Nanobody variants against a bacterial DUF4440 domain-containing protein

The target is a DUF4440 domain-containing protein from Bacteria; the sequence shown may be one domain of it.

Target sequence: MKPAASPEDLHKLFVEALNLGDVDALVALYAFDGFLMARSGPARGIRAIRKALSEYVAMKPTIQLTTRRVVQAGDTALLLADWRFHGTTSDGGNVSTSGTSIEVARRQPDGSWCYLIDLPNGLD

Starting nanobody: QVQLQESGGGSVQAGGSLTLSCAASGYTFSTIYIGWFRQAPGKENEGVAAIYSAGGGTTYADSVKGRFTISRDNAKDTVYLRMNSLKPEDTAIYYCASFDYDPSTRKVSWYWGQGTQVTVSS

Computed backbone of the complex, before any changes:
């Protein structure tokens, strides 16, 4: 997995990692002190985020994502995207959902970008 | 295969200082960072500080900025967390972890230590 060279690379890398079911690559896109508002509830920190992402990966998902806006101020960026998610529950049921995400990204000391705050459903 | 072992935990009174060590064995040049994480009873695991292999850059959680310092001694393959001005809220099990990237397989890996207890009494 390639480090995110720009804030918008985070969306591309997230899509690649999720569609491959690569939980470690997904977790690596988050700050060590990051926050994810997962479907199962708030997840703060790498271990909680890993647990939440593992639940998504267990659905053998596919995601399509279109970046709508990136606003960068120094080492901080705001990202908005529209996404569509398809997956299968453990009992064979279909999941097909969509939404608009809002993320705050932070530039790390090595120059790569990571998610500090990830709200997959924005303000909804 | 990377193995991490924490040491240096213990009991100290509020306002005191303590230094944790994280000895790495099996260390490879594929490590991106080594970080400290902590787990307090009834709370989520939280990141405390990280030190990056490239350039030696550091980053800190807001709750510990100005009080904690992460550093590395490459000759000893050891990462340190110097904790000053300790508060009862810093009481937790502290874990070190490495975030590694293997370019041949394009896989990331996380290696965790077993943890060391820090107790800060008022």
């Amino acid at each position: 997995m390639k480090p995110a060279a720009s804030p918008e690379d985070l969306h591309k890398l997230f899509v690649e990692a999720l569609n491959l079911g690569d939980v470690d690559a997904l977790v690596a896109l988050y700050a060590f002190d990051g926050f994810l508002m997962a479907r199962s509830g708030p997840a703060r920190g790498i271990r909680a985020i890993r647990k939440a992402l593992s639940e998504y990966v267990a659905m053998k998902p596919t995601i399509q994502l279109t970046t709508r806006r990136v606003v960068q101020a120094g080492d901080t960026a705001l990202l908005l995207a529209d996404w569509r998610f398809h997956g299968t529950t453990s009992d064979g049921g279909n999941v097909s959902t969509s939404g608009t995400s809002i993320e705050v990204a932070r530039r790390q000391p090595d120059g790569s970008w990571c998610y500090l705050i990830d709200l997959p459903n924005g303000l909804d | 295969q990377v193995q991490l072992q924490e040491s240096g935990g213990g009991s100290v009174q509020a306002g005191g200082s303590l230094t944790l060590s994280c000895a790495a064995s099996g260390y490879t040049f594929s490590t991106i960072y080594i970080g400290w994480f902590r787990q307090a009873p009834g709370k989520e695991n939280e990141g405390v500080a990280a030190i990056y292999s490239a350039g030696g850059g550091t980053t800190y959680a807001d709750s510990v900025k100005g009080r904690f310092t992460i550093s590395r001694d490459n000759a000893k393959d050891t990462v340190y967390l110097r904790m000053n001005s300790l508060k009862p809220e810093d009481t937790a099990i502290y874990y070190c972890a490495s975030f590694d990237y293997d370019p041949s397989t394009r896989k990331v890996s996380w290696y965790w230590g077993q943890g060391t207890q820090v107790t800060v009494s008022s």

Every structure here is a computed model, and whether each change helps or hurts binding is likewise a computer prediction that no measurement has confirmed.

1. The starting nanobody is the first running best. Y33 lies in CDR1 and R106 in CDR3, numbered sequentially along the chain. What happens when a variant makes two swaps, Y33I and R106L? Result: the pair is predicted to be badly damaging, and the running best stays as it is. Before the swaps, Y33 makes light contact with the target's F32, and R106 grazes the target's M1. Afterwards the model places neither new side chain with confidence. Two swaps arrive together, so this variant cannot say which one is responsible.

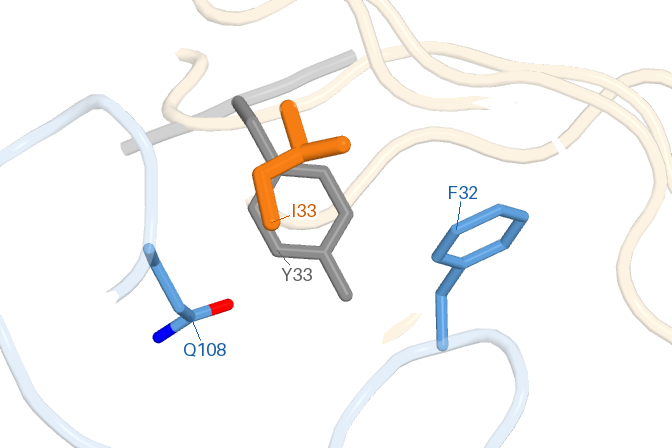
Close-up of Y33I, with the old side chain in gray, the new one in orange and the target's F32 and Q108 in blue. In every panel, a dashed line is a polar contact in that particular model; the description keeps to bonds found in a majority of the models.

2. What if Y33I is made alone, leaving R106 in place? Result: this single swap also ranks far lower than the running best, so it is not kept. Y33 again starts with a light touch on the target's F32, and I33 again has no reliable placement. Isoleucine is greasy but not aromatic, so a likely reason is that the position needs an aromatic ring near F32. The swap is harmful by itself, which leaves the effect of R106L unknown.

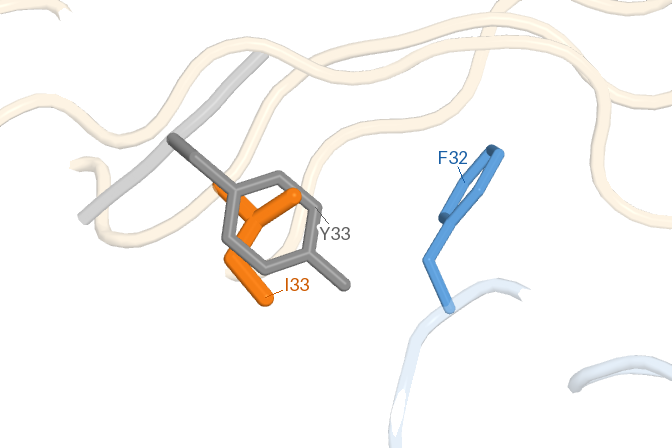
Close-up of Y33I made alone, with the target's F32.

3. F99 and Y101 both sit in CDR3. How does the running best respond to F99W together with Y101L? Result: the variant is expected to hurt, and the running best is unchanged. F99 rests against the target's A28, while the side chain of Y101 hydrogen-bonds to the backbone of M1 and lies against that residue. In the variant, neither W99 nor L101 is placed with confidence. Leucine cannot make a side-chain hydrogen bond, which may be part of the loss, but the two swaps cannot be separated here.

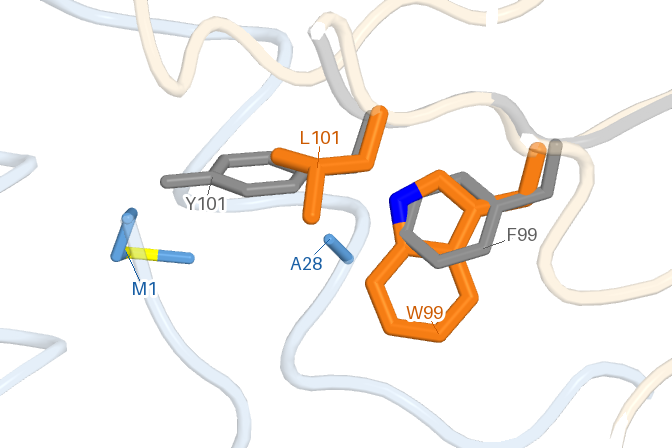
Close-up of F99W and Y101L, with the target's M1 and A28.

4. R106, in CDR3, lies close to the start of the target chain. What does R106E do, turning a positive side chain into a negative one? Result: the swap is predicted to be strongly advantageous, and E106 joins the running best. Arginine only skims M1, whereas the variant has a hydrogen bond between the backbone of residue 106 and that of M1. That bond does not involve the new side chain, so it explains the gain only in part. Charge may supply the rest, since K2, next to M1, is positive and should suit glutamate better than arginine.

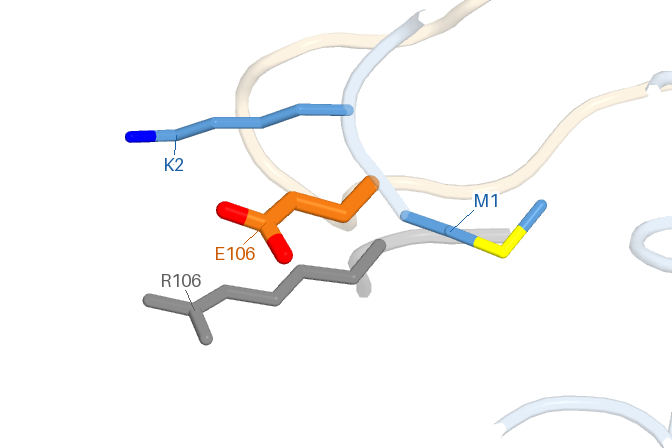
Close-up of R106E, with the target's M1 and K2.

5. With E106 in place, Y101 has only slight contact with the target's M1. Does Y101R, a longer and positively charged side chain in CDR3, change the ranking? Result: yes, the variant ranks higher, and R101 is carried forward with E106. The arginine side chain hydrogen-bonds to the backbone of M1 and also lies against P3. Nearby, E106 now makes contact with both M1 and K2. The likely reason is reach: arginine is long and polar enough to hold the backbone while touching a further residue.

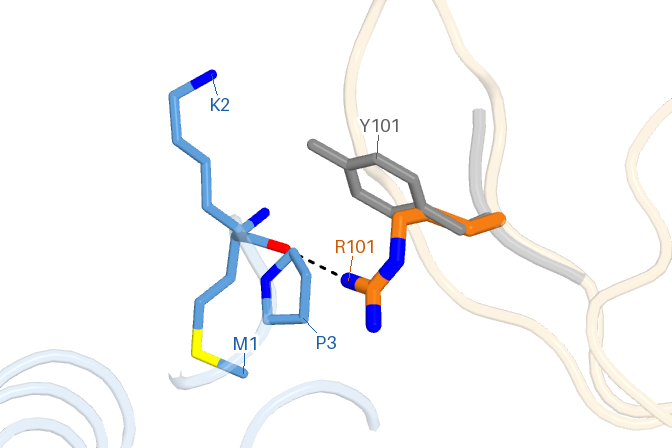
Close-up of Y101R, with the target's M1, K2 and P3.

6. W110 is a large aromatic residue in CDR3. Can the slimmer, flexible methionine of W110M replace it? Result: the swap is expected to hurt, and W110 stays. The tryptophan covers the target's V27, A28 and I46. M110 keeps only I46, although its backbone gains a hydrogen bond to D24. F99 picks up V27, but V108 loses both D24 and A28. The extra hydrogen bond apparently does not repay the lost contact, probably because methionine offers less surface than tryptophan's broad ring system.

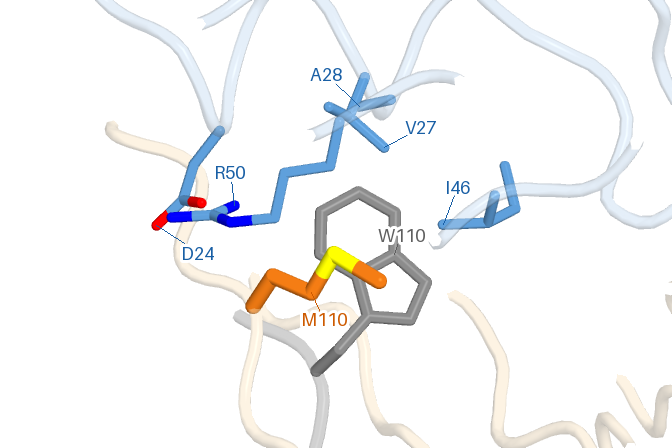
Close-up of W110M, with the target's D24, V27, A28, I46 and R50.

7. T58, in CDR2, sits at the margin of the interface. What follows from T58M, which trades a small polar side chain for a longer greasy one? Result: the swap is tolerated, ranking about level with the running best, and it is not adopted. Threonine has only a faint contact with the target's P109, and methionine has the same. With so little contact before or after, a neutral prediction is unsurprising.

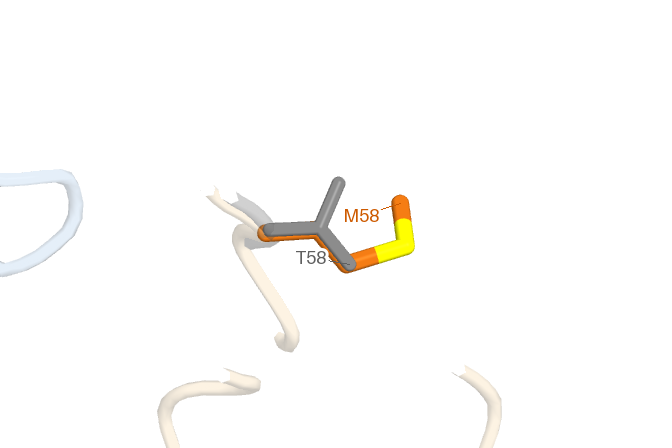
Close-up of T58M, where no target residue is close enough to be drawn.

8. Position 110 comes up again, this time keeping an aromatic ring. How does W110F fare when combined with P103G, also in CDR3? Result: the pair ranks lower, and neither swap is kept. P103 has no lasting contact with the target, and neither does G103. F110 still covers V27 and A28 but gives up I46, which the binder's W112 then reaches, while Y95 gains R47. Phenylalanine's smaller ring may leave the site less well filled. Glycine's added flexibility could also contribute, so the blame cannot be assigned.

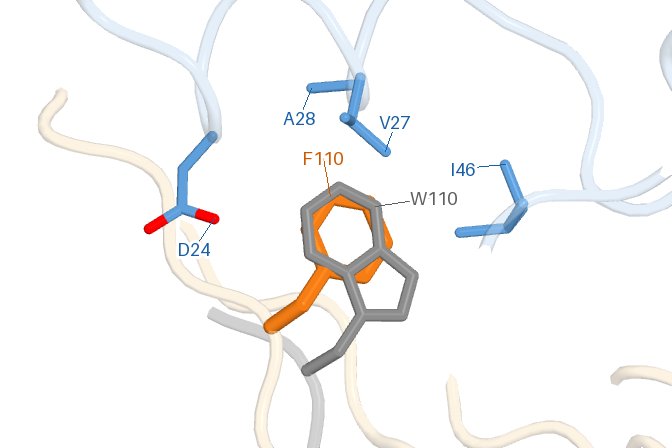
Close-up of W110F, with the target's D24, V27, A28 and I46.

9. I32 is in CDR1 and Y52 in CDR2. What is the effect of I32V and Y52W together? Result: the variant is predicted to be advantageous, and V32 and W52 join E106 and R101 in the running best. Residue 32 brushes the target's D110 in either form. Y52 hydrogen-bonds to Q108 and covers Q108, P109 and D110; W52 covers the same three residues without the hydrogen bond. Tryptophan's larger aromatic surface may compensate, but the credit belongs to the pair, because neither swap is tested alone.

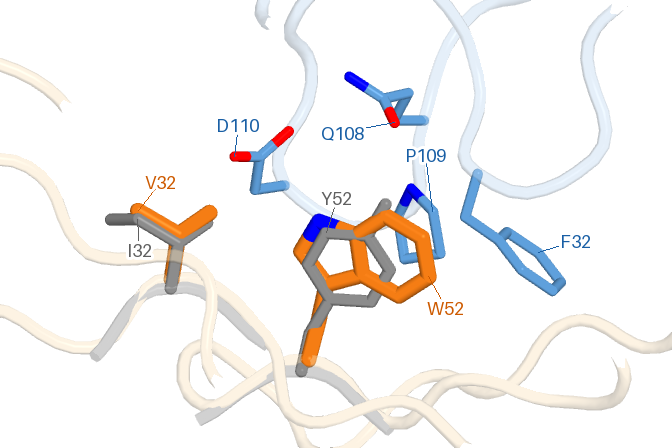
Close-up of Y52W and I32V, with the target's F32, Q108, P109 and D110.

10. Does the new W52 in CDR2 matter much, or can a smaller, more polar ring serve? The test is W52H. Result: histidine is tolerated, with a ranking about equal to the running best, and W52 is retained. The tryptophan reaches Q108, P109 and D110, whereas H52 keeps only P109. The contact list shrinks without a matching drop in the prediction, so the contacts do not explain this result. It does suggest that position 52 is fairly forgiving, at least among ring-bearing side chains.

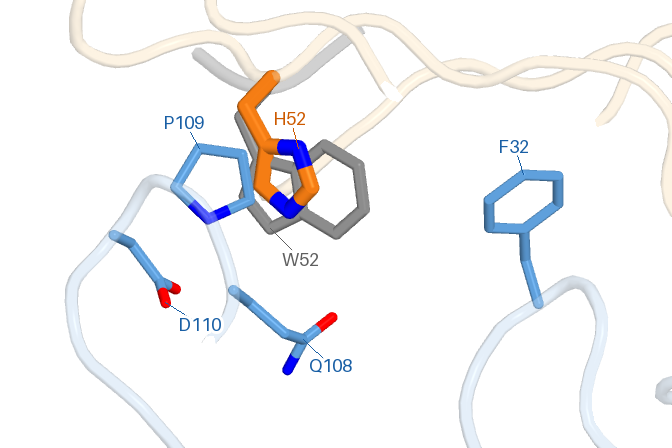
Close-up of W52H, with the target's F32, Q108, P109 and D110.

11. Y33 in CDR1 now rests firmly against the target's F32, and G57 in CDR2 lightly touches P109. What do Y33S and G57R do together? Result: the variant ranks far lower, and both original residues remain. Neither S33 nor R57 can be placed reliably. Serine is small and polar, so it cannot replace the aromatic contact with F32, which fits the heavy loss also predicted for isoleucine alone at this position. Arginine at 57 may add to the harm, but this pair cannot show it.

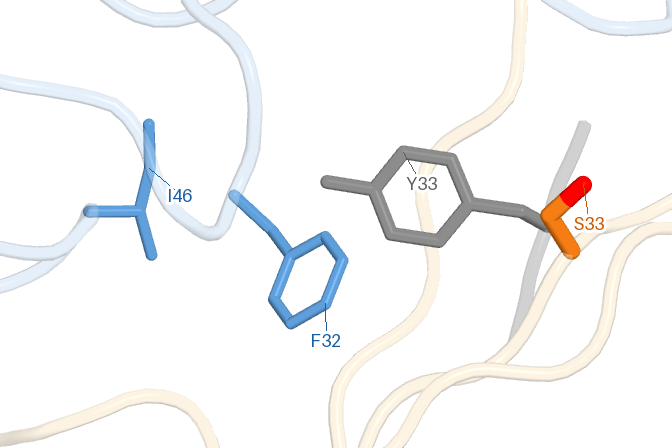
Close-up of Y33S, with the target's F32 and I46.

12. What happens if R101 in CDR3 is returned to tyrosine, as R101Y, while the other accepted swaps stay? Result: the reversal is expected to hurt, and R101 is kept. Arginine's side-chain hydrogen bond to the backbone of M1 and its contact with P3 both disappear, leaving Y101 resting against M1. Elsewhere, the binder's E44 loses its contact with A48. The result agrees with the earlier gain from Y101R, and the same inference holds: the longer, charged side chain serves this spot better.

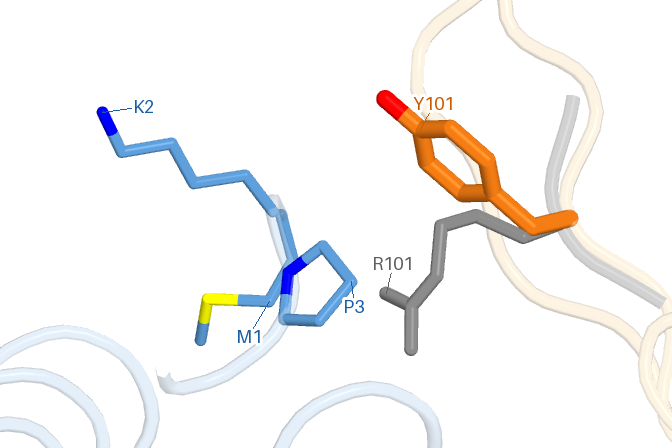
Close-up of R101Y, with the target's M1, K2 and P3.

13. V108 is a compact CDR3 residue lying against the target's D24 and A28. Would V108W, with far more aromatic surface, improve that contact? Result: the swap is predicted to be severely damaging, and V108 stays. The model finds no dependable position for W108, so the original contacts can no longer be counted on. Size is the likely problem, as tryptophan is much bulkier than valine and may not fit the space available.

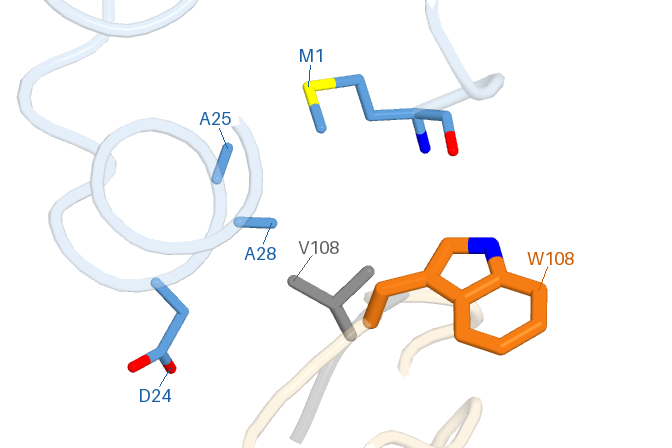
Close-up of V108W, with the target's M1, D24, A25 and A28.

14. F99W appeared earlier alongside another swap. What does it do alone in this CDR3 position? Result: it ranks far lower than the running best, and F99 is retained. Both F99 and W99 lie against the target's A28, so the direct contact survives. The recorded loss is next door, where the binder's W110 no longer touches V27. The extra bulk of tryptophan may disturb its neighbor, though one lost contact hardly accounts for so large a drop.

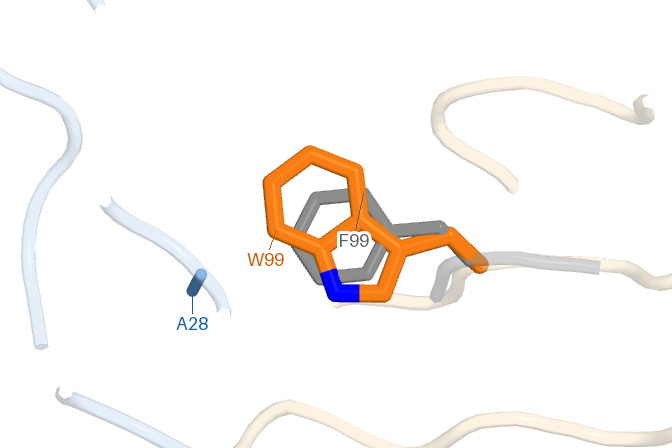
Close-up of F99W made alone, with the target's A28.

15. T59, in CDR2, lies against the target's F32. What if T59A trims it to a smaller side chain with no hydroxyl? Result: the swap is expected to help, and A59 becomes part of the running best. Alanine keeps the contact with F32, so the contact list alone does not explain the gain. One plausible reason is polarity, since a small nonpolar side chain may sit more comfortably than threonine against a greasy aromatic ring.

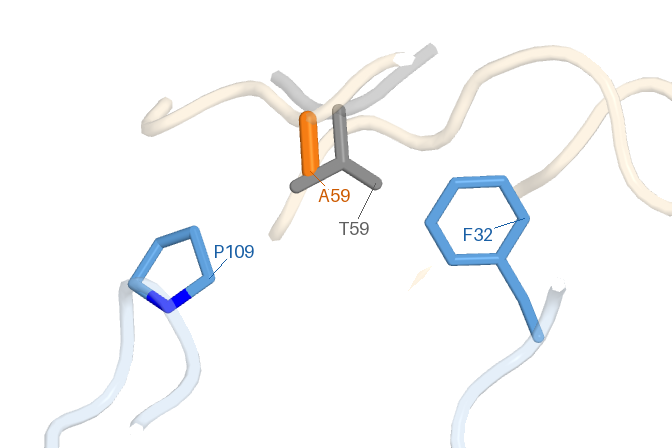
Close-up of T59A, with the target's F32 and P109.

16. How does the running best take W52G in CDR2 together with R101H in CDR3? Result: the pair is predicted to be highly damaging, and neither swap is kept. W52 had covered Q108, P109 and D110, while R101 had hydrogen-bonded to the backbone of M1 and touched P3. Neither G52 nor H101 is placed with confidence. Glycine has no side chain to cover the surface, and histidine is shorter than arginine, but the shares of the damage cannot be divided.

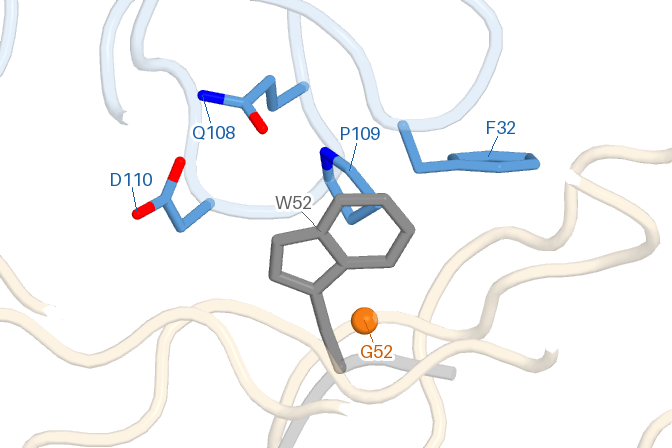
Close-up of W52G, with the target's F32, Q108, P109 and D110.

The overall best is therefore the running best after T59A. It carries I32V, Y52W, T59A, Y101R and R106E, and it is predicted to rank far above the starting nanobody, with a confidently modelled interface.

Final nanobody: QVQLQESGGGSVQAGGSLTLSCAASGYTFSTVYIGWFRQAPGKENEGVAAIWSAGGGTAYADSVKGRFTISRDNAKDTVYLRMNSLKPEDTAIYYCASFDRDPSTEKVSWYWGQGTQVTVSS

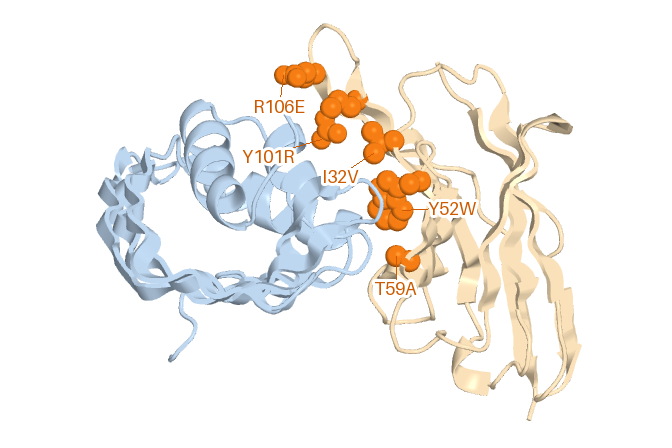
The whole final complex, with the target in pale blue, the binder in pale orange and the side chains that differ from the start as orange spheres.

What this target wants from a binder

The predictions favor a fitted, mostly greasy center. Around the target's F32, they favor an aromatic residue at 33: isoleucine alone is heavily penalized, and serine fails in a pair. Small, nonpolar alanine is preferred to threonine at 59.

Against the helix residues D24, V27 and A28, and nearby I46, the favored set is F99, V108 and W110. Bigger is not better here, since tryptophan is predicted to hurt at both 99 and 108. Smaller is no safer at 110, where methionine ranks lower, as does phenylalanine when paired with P103G.

At the start of the target chain, a long side chain that can hydrogen-bond to the backbone of M1 is favored at 101, where arginine outranks tyrosine in both directions. Leucine and histidine were tried there only in losing pairs. At 106, glutamate is strongly preferred to arginine, so positive charge near K2 is best avoided.

Near Q108, P109 and D110, position 52 accepts tryptophan or histidine about equally. Glycine there is doubtful, having been tried only alongside R101H, and the gain from tryptophan over tyrosine is shared with I32V. Position 58 seems to matter little, so effort is better spent elsewhere.